# Mutating a minibinder against 3-methyl-2-oxobutanoate hydroxymethyltransferase

The target was 3-methyl-2-oxobutanoate hydroxymethyltransferase from a Flavobacteriaceae bacterium.

Target sequence: MQFTKRTLIVLMIFSIGSLFGQSKPSDLVKTFFEDFHRQDTLQLANHFVSDAVMKSISQDATGQTKISTLAIERFVQSIGSMPSNRKFEEKILAYEVKEDGLMAKVWTPYEFYIDQKLSHTVVNLFVLSKINEEWKIVFLIDTRYR

Starting binder sequence: SEREERLEAIRETAEQIREAVRNGASAEELARLLKRVHELLLEAGPDDADELIIQSFDLIWALFAGDPPGPEELQRELEQNADAAEEYAENQ

Here is the predicted structure of the unmutated complex.
């Protein structure tokens, strides 16, 4: 059996505050990225309300803005369909949070790597609502740049 | 040789993508083929295939979009991915 020598750069693992019950908005987003990285489709879906929507914004080669919309089931299917024979790494550059009682937003610029090569940069805006003492994603939008 | 077999597999998978597009294959079938060509390109090692690797991810994402690019644009991008993969294999 060949040893696959891959350097996994995982910047999402922090010393865990291990505090209970009440997650900060940023704690939900950190868990989201952990589940995304593992391609744990069941846990990934559980972070969303049932009618949540995702949008992604990019540009084509002619400079035209393209917007795609995914229902959560389709988003989860796309993540489950991604290749899993190589590890991809996410480098989260910031968690910028604003919170207003039952609503929060979390702005996360990040870099996405495939086999230690930068694939693209992403900025996410997570819109969260507090439901039964838990933060859930009601809307997620990103931009992707090459 | 093993390298030649990989290059032939890339060419074969590219043709399967083109045929699947012509036949209106499901998103799951197309994603499987894109994943296959992606894995073959990664086995060839780090080189100038990075654009194809990135394109494969973007196309899998687009296949599941609820508001995708128009069907003709999506088909064109899938065929372009297949053509680029075949050209890569021929230039090695």

All structures and outcomes below were predicted by computation, and none was tested experimentally.

## Design 1: Lys35Phe and Ile54Trp

The predicted effect of the binder mutations Lys35Phe and Ile54Trp on binding was detrimental. Originally, Lys35 in helix 2 lay against target Met82 and Pro83, while Ile54 in helix 3 grazed target Arg146. The mutant could not be placed reliably, perhaps because of its added bulk, and the starting design remained the current lead.

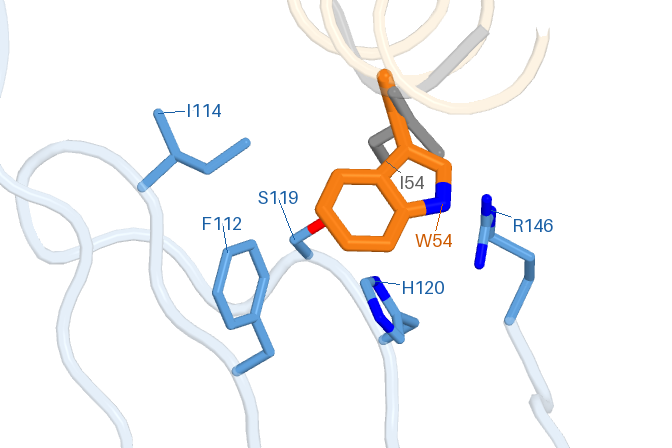
Ile54Trp overlaid on the earlier pose, with the old side chain gray, the new one orange, and target residues including Ser119 and Arg146 blue. The close-ups each come from a single predicted structure, whose polar contacts are dashed; some don't hold up in repeat predictions, and the text doesn't count them.

## Design 2: Ile54Ser and Trp61Phe

The modeled complex suggested that Ile54Ser and Trp61Phe greatly tightened binding. Ser54 gained a hydrogen bond to target Ser119, which isoleucine's side chain cannot make. Trp61 had contacted target Met54, Ser68, Leu70 and Phe75; the smaller Phe61 rested against target Ser56, Leu70 and Arg144. Either mutation could have driven the gain, and both were carried forward in the current lead.

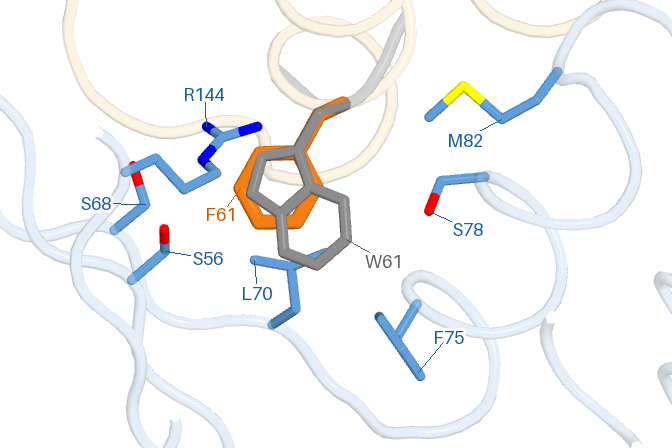
Trp61Phe with target Ser56, Leu70, Phe75 and Arg144.

## Design 3: Ala31Leu and Leu63Phe

Within the binder, Ala31Leu and Leu63Phe sharply decreased predicted affinity relative to the current lead. Ala31 and Leu63 had only brushed target Ser81 and Arg74, respectively. Larger side chains may not have fitted these margins, but no dependable binding arrangement emerged to confirm that.

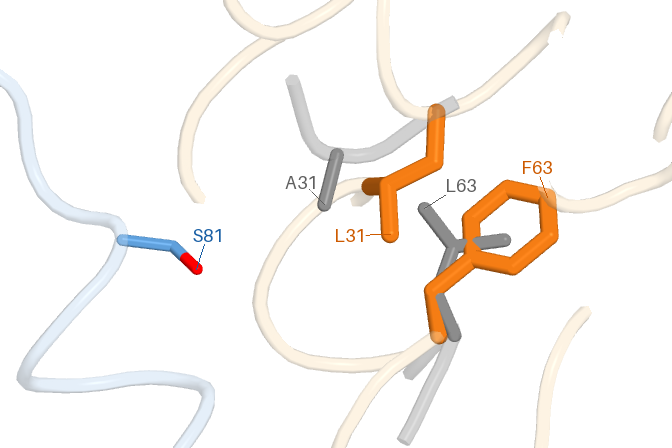
Leu63Phe and Ala31Leu with target Ser81.

## Design 4: Leu42Tyr and Ser54Ile

Leu42Tyr and Ser54Ile, when placed in the current lead, shifted predicted binding unfavorably. Leu42 in helix 2 had leaned on target Phe88, whereas Tyr42 merely skimmed target Arg86, Lys87 and Ile114. Ile54 traded the hydrogen bond to target Ser119 for packing against target Arg146. Either loss could have mattered.

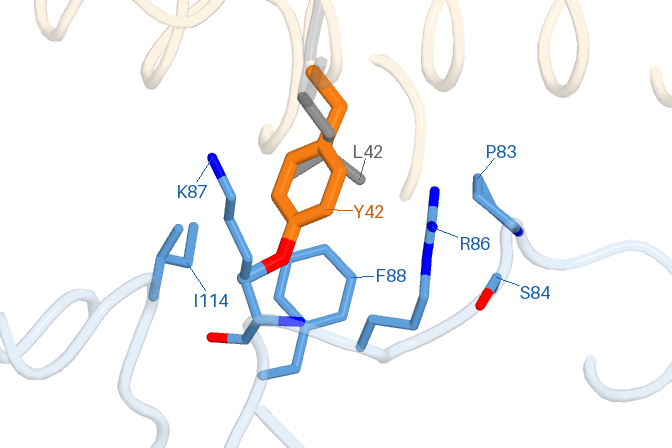
Leu42Tyr with target Arg86, Lys87, Phe88 and Ile114.

## Design 5: Pro46Arg and Ala65His

The computed effect of Pro46Arg and Ala65His on binding was strongly detrimental. Loop position 46 had no persistent target contact either way, and His65, like Ala65, touched target Leu70. However, binder Leu42 lost target Phe88 and binder Phe61 lost target Ser56, suggesting an indirect disturbance.

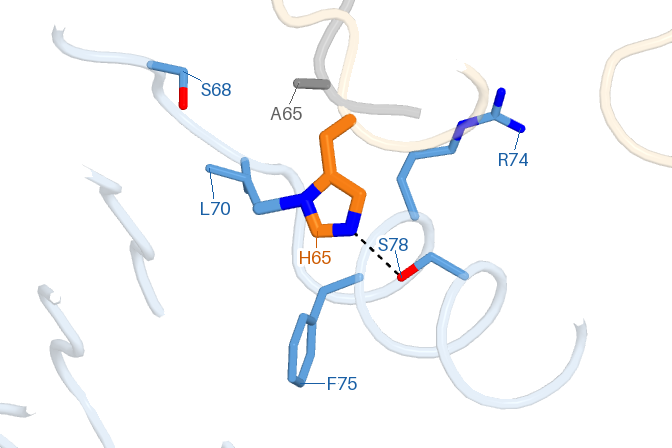
Ala65His with target Leu70, Arg74 and Phe75.

## Design 6: Asp50Asn and Ala89Val

Modeling suggested that Asp50Asn and Ala89Val loosened binding compared with the current lead. In helix 3, Asn50 kept aspartate's packing against target Ile114 and added a hydrogen bond to its backbone. Position 89, in helix 4, stayed out of the interface. These contacts did not explain the decline.

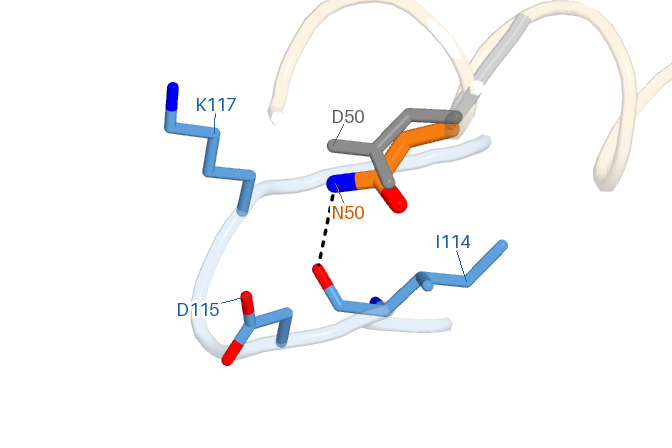
Asp50Asn with target Ile114, Asp115 and Lys117.

## Design 7: Leu42Ile and Glu43Asn

In the binder's second helix, Leu42Ile and Glu43Asn greatly lowered predicted affinity. Ile42 still met target Phe88, and neither residue at 43 engaged the target steadily. The contacts offered no clear cause, although both replacements generally favor helices less than the originals.

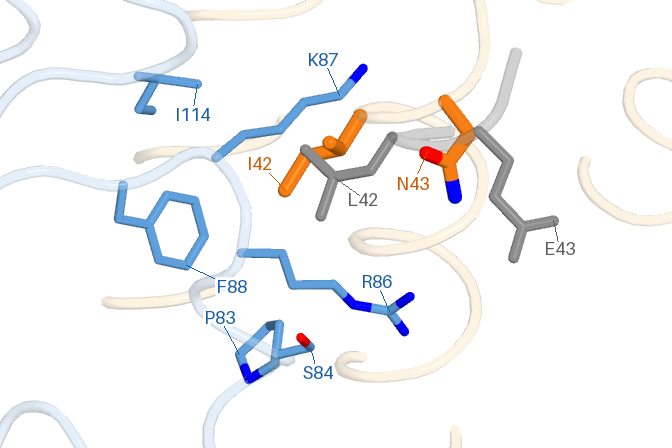
Leu42Ile and Glu43Asn with target Pro83, Lys87 and Phe88.

## Design 8: Lys35Tyr and Asp58Gln

Introduced into the current lead, Lys35Tyr and Asp58Gln shifted predicted binding far for the worse. Lys35 had rested on target Ser81 and Met82, while Asp58 in helix 3 lightly touched target Arg146. The mutant's placement was unreliable; the bulky ring or the loss of negative charge near arginine might have contributed.

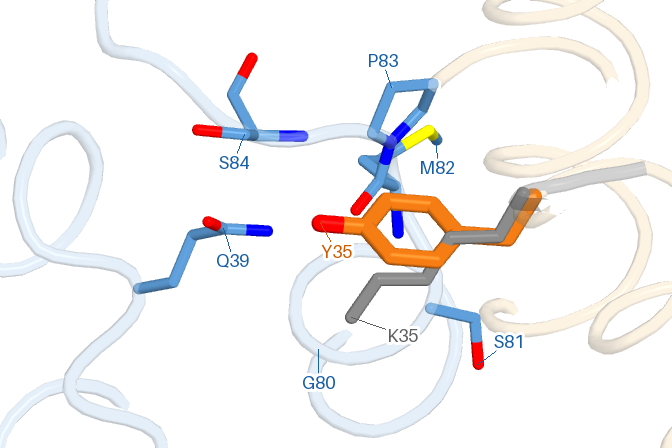
Lys35Tyr overlaid on the earlier pose, with target Ser81, Met82 and Pro83.

## Design 9: Lys35Gln and Ala65Met

The predicted effect of Lys35Gln and Ala65Met was severely detrimental to binding. They replaced the lysine beside target Ser81 and Met82 and the alanine against target Leu70, and no trustworthy complex resulted. Methionine may have been too large for a site that held alanine, but its effect was not isolated.

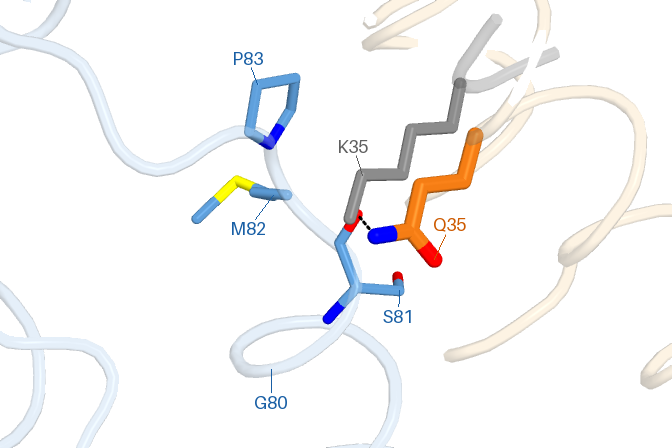
Lys35Gln with target Gly80, Ser81, Met82 and Pro83.

## Design 10: Phe64Leu and Ala65Asn

The modeled complex indicated that Phe64Leu and Ala65Asn weakened binding versus the current lead. Leu64 kept the backbone hydrogen bond to target Arg74 but lost the ring's packing against target Arg74 and Gln77. Asn65 exchanged contact with target Leu70 for hydrogen bonds to target Ser78 and the Phe75 backbone. Binder Glu28 also lost its salt bridge to target Arg74. The new bonds apparently did not compensate.

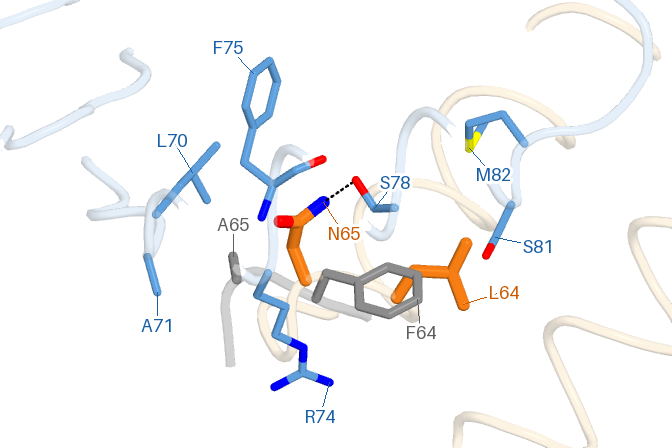
Phe64Leu and Ala65Asn with target Leu70, Arg74, Phe75 and Ser78.

## Design 11: Asp50Val and Pro68Gln

Within the binder, Asp50Val and Pro68Gln increased predicted affinity. Asp50 had packed against target Ile114; Val50 also reached target Lys117 and Ser119, suggesting that a nonpolar side chain suited this patch. Loop residue Gln68, like the proline, made only glancing contact, but neighboring Asp67 gained a hydrogen bond to target Ser68. Both mutations joined the current lead.

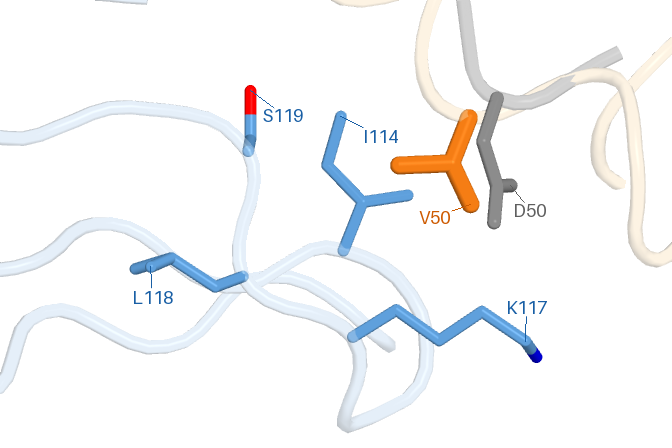
Asp50Val with target Ile114, Lys117 and Ser119.

## Design 12: Ser54Ile and Gln68Arg

Ser54Ile and Gln68Arg, added to the current lead, moved predicted binding in an unfavorable direction. Ser54 had hydrogen-bonded to target Ser119 and Arg146, whereas Ile54 simply lay against Ser119. Arg68 lost glutamine's light contacts, and binder Asp58 lost a salt bridge to target Arg144. As in design 4, removing the hydroxyl was a plausible cost.

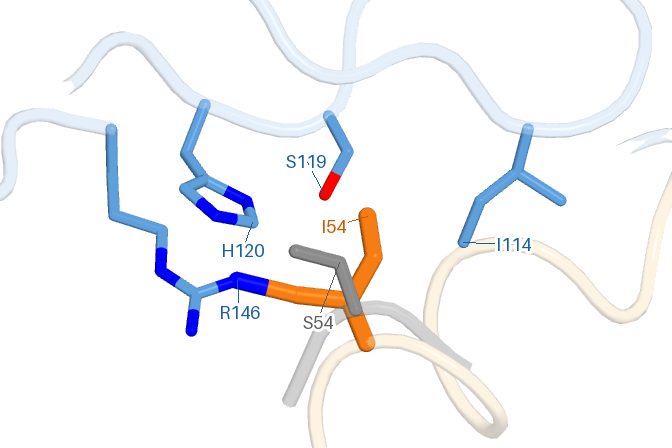
Ser54Ile with target Ser119, His120 and Arg146.

## Design 13: Glu39His and Asp67Ser

The expected effect of Glu39His and Asp67Ser on binding was detrimental. Glu39 in helix 2 had touched target Pro83 and hydrogen-bonded to target Ser84; His39 only grazed target Asn85. Ser67 preserved aspartate's bond to the target Thr69 backbone but lost its contacts with target Ser68. Either set of losses might account for the result.

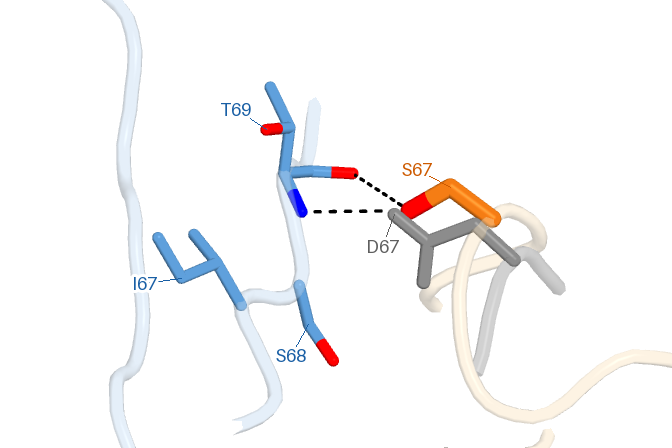
Asp67Ser with target Ile67, Ser68 and Thr69.

## Design 14: Ile60Thr and Leu63Glu

Modeling suggested that Ile60Thr and Leu63Glu made binding much looser than in the current lead. In helix 3, Ile60 had nestled against target Ser78, Ser81 and Met82, while Leu63 scarcely reached target Arg74. The mutant found no convincing position, possibly because both mutations removed hydrophobic surface.

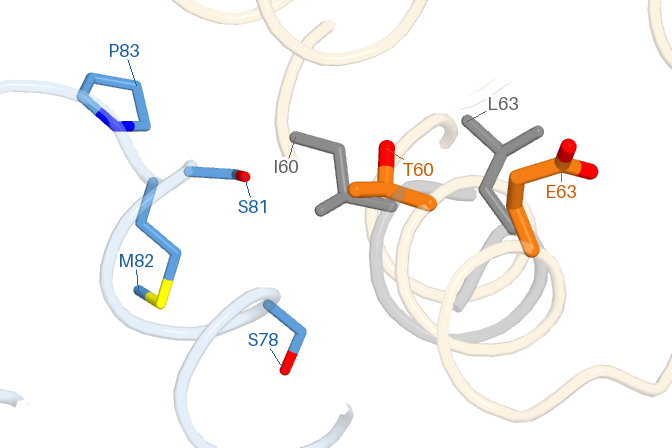
Ile60Thr and Leu63Glu with target Ser78, Ser81 and Met82.

## Design 15: His38Met and Gly45Pro

His38Met and Gly45Pro raised the binder's predicted affinity. In helix 2, Met38 lay against target Pro83 as histidine had, and loop position 45 still made no lasting contact. Binder Asp47 gained packing against target Lys117, although binder Glu39 lost its hydrogen bonds to target Ser84. Methionine may have suited the nonpolar Pro83 ring, or Pro45 may have stiffened the loop. Both were kept in the current lead.

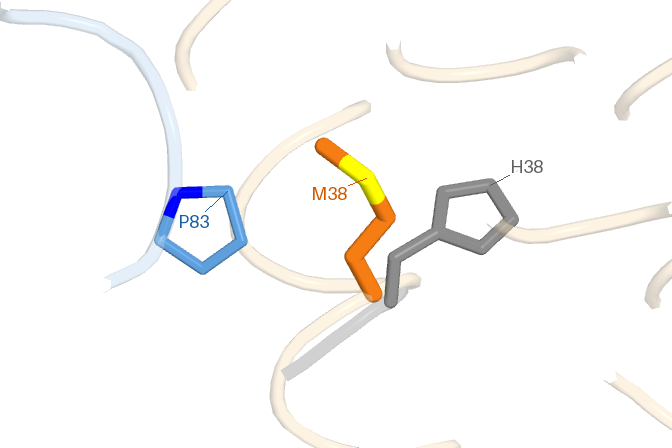
His38Met with target Pro83.

## Design 16: Ser54Gln and Leu63Trp

Placed in the current lead, Ser54Gln and Leu63Trp shifted predicted binding very unfavorably. The longer Gln54 kept a hydrogen bond to target Ser119 but replaced serine's bonds to target Arg146 with packing. Trp63 lost leucine's faint contact with target Arg74. Binder Glu28 also lost its salt bridge to that arginine, and binder Phe57 left target Phe88, suggesting wider disruption.

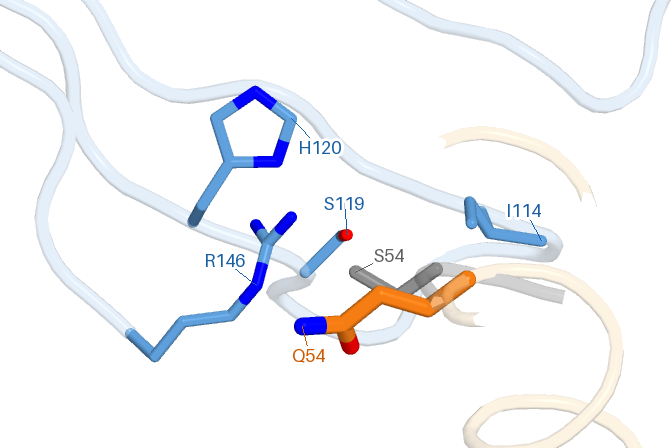
Ser54Gln with target Ile114, Ser119 and Arg146.

## The resulting binder

Design 15 was the best overall, with a confidently modeled interface and far better predicted binding than the start. It carried His38Met, Gly45Pro, Asp50Val, Ile54Ser, Trp61Phe and Pro68Gln.

Final binder sequence: SEREERLEAIRETAEQIREAVRNGASAEELARLLKRVMELLLEAPPDDAVELISQSFDLIFALFAGDQPGPEELQRELEQNADAAEEYAENQ

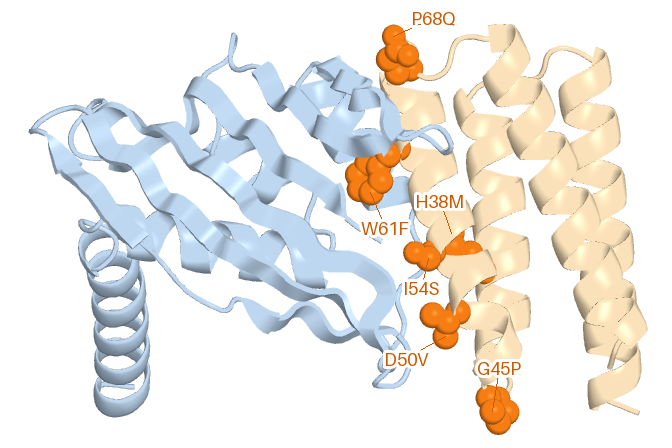
The final complex, with the target pale blue, the binder pale orange and the mutated side chains as orange spheres.

## What this target wants from a binder

The predictions favored a hydrophobic face on binder helix 3: Phe57, Ile60, Phe61 and Phe64 covered the target from Arg74 to Met82, with Phe57 also reaching target Phe88 and Phe112. From helix 2, Lys35, Met38 and Leu42 gathered around target Pro83.

Around that core, they favored nonpolar Val50 against target Ile114 and small, polar Ser54 beside target Ser119 and Arg146. The binder's acidic Glu28 and Asp58 paired with target Arg74 and Arg146, respectively, while its Asp67 hydrogen-bonded to target Ser68 and Thr69.

Because mutations came in pairs, individual preferences remained inferences. With that caution, the predictions favored keeping Lys35 and Leu42, and avoiding larger residues at 54 and 65, aromatic residues at 63, and reduced hydrophobic surface at 60 and 64.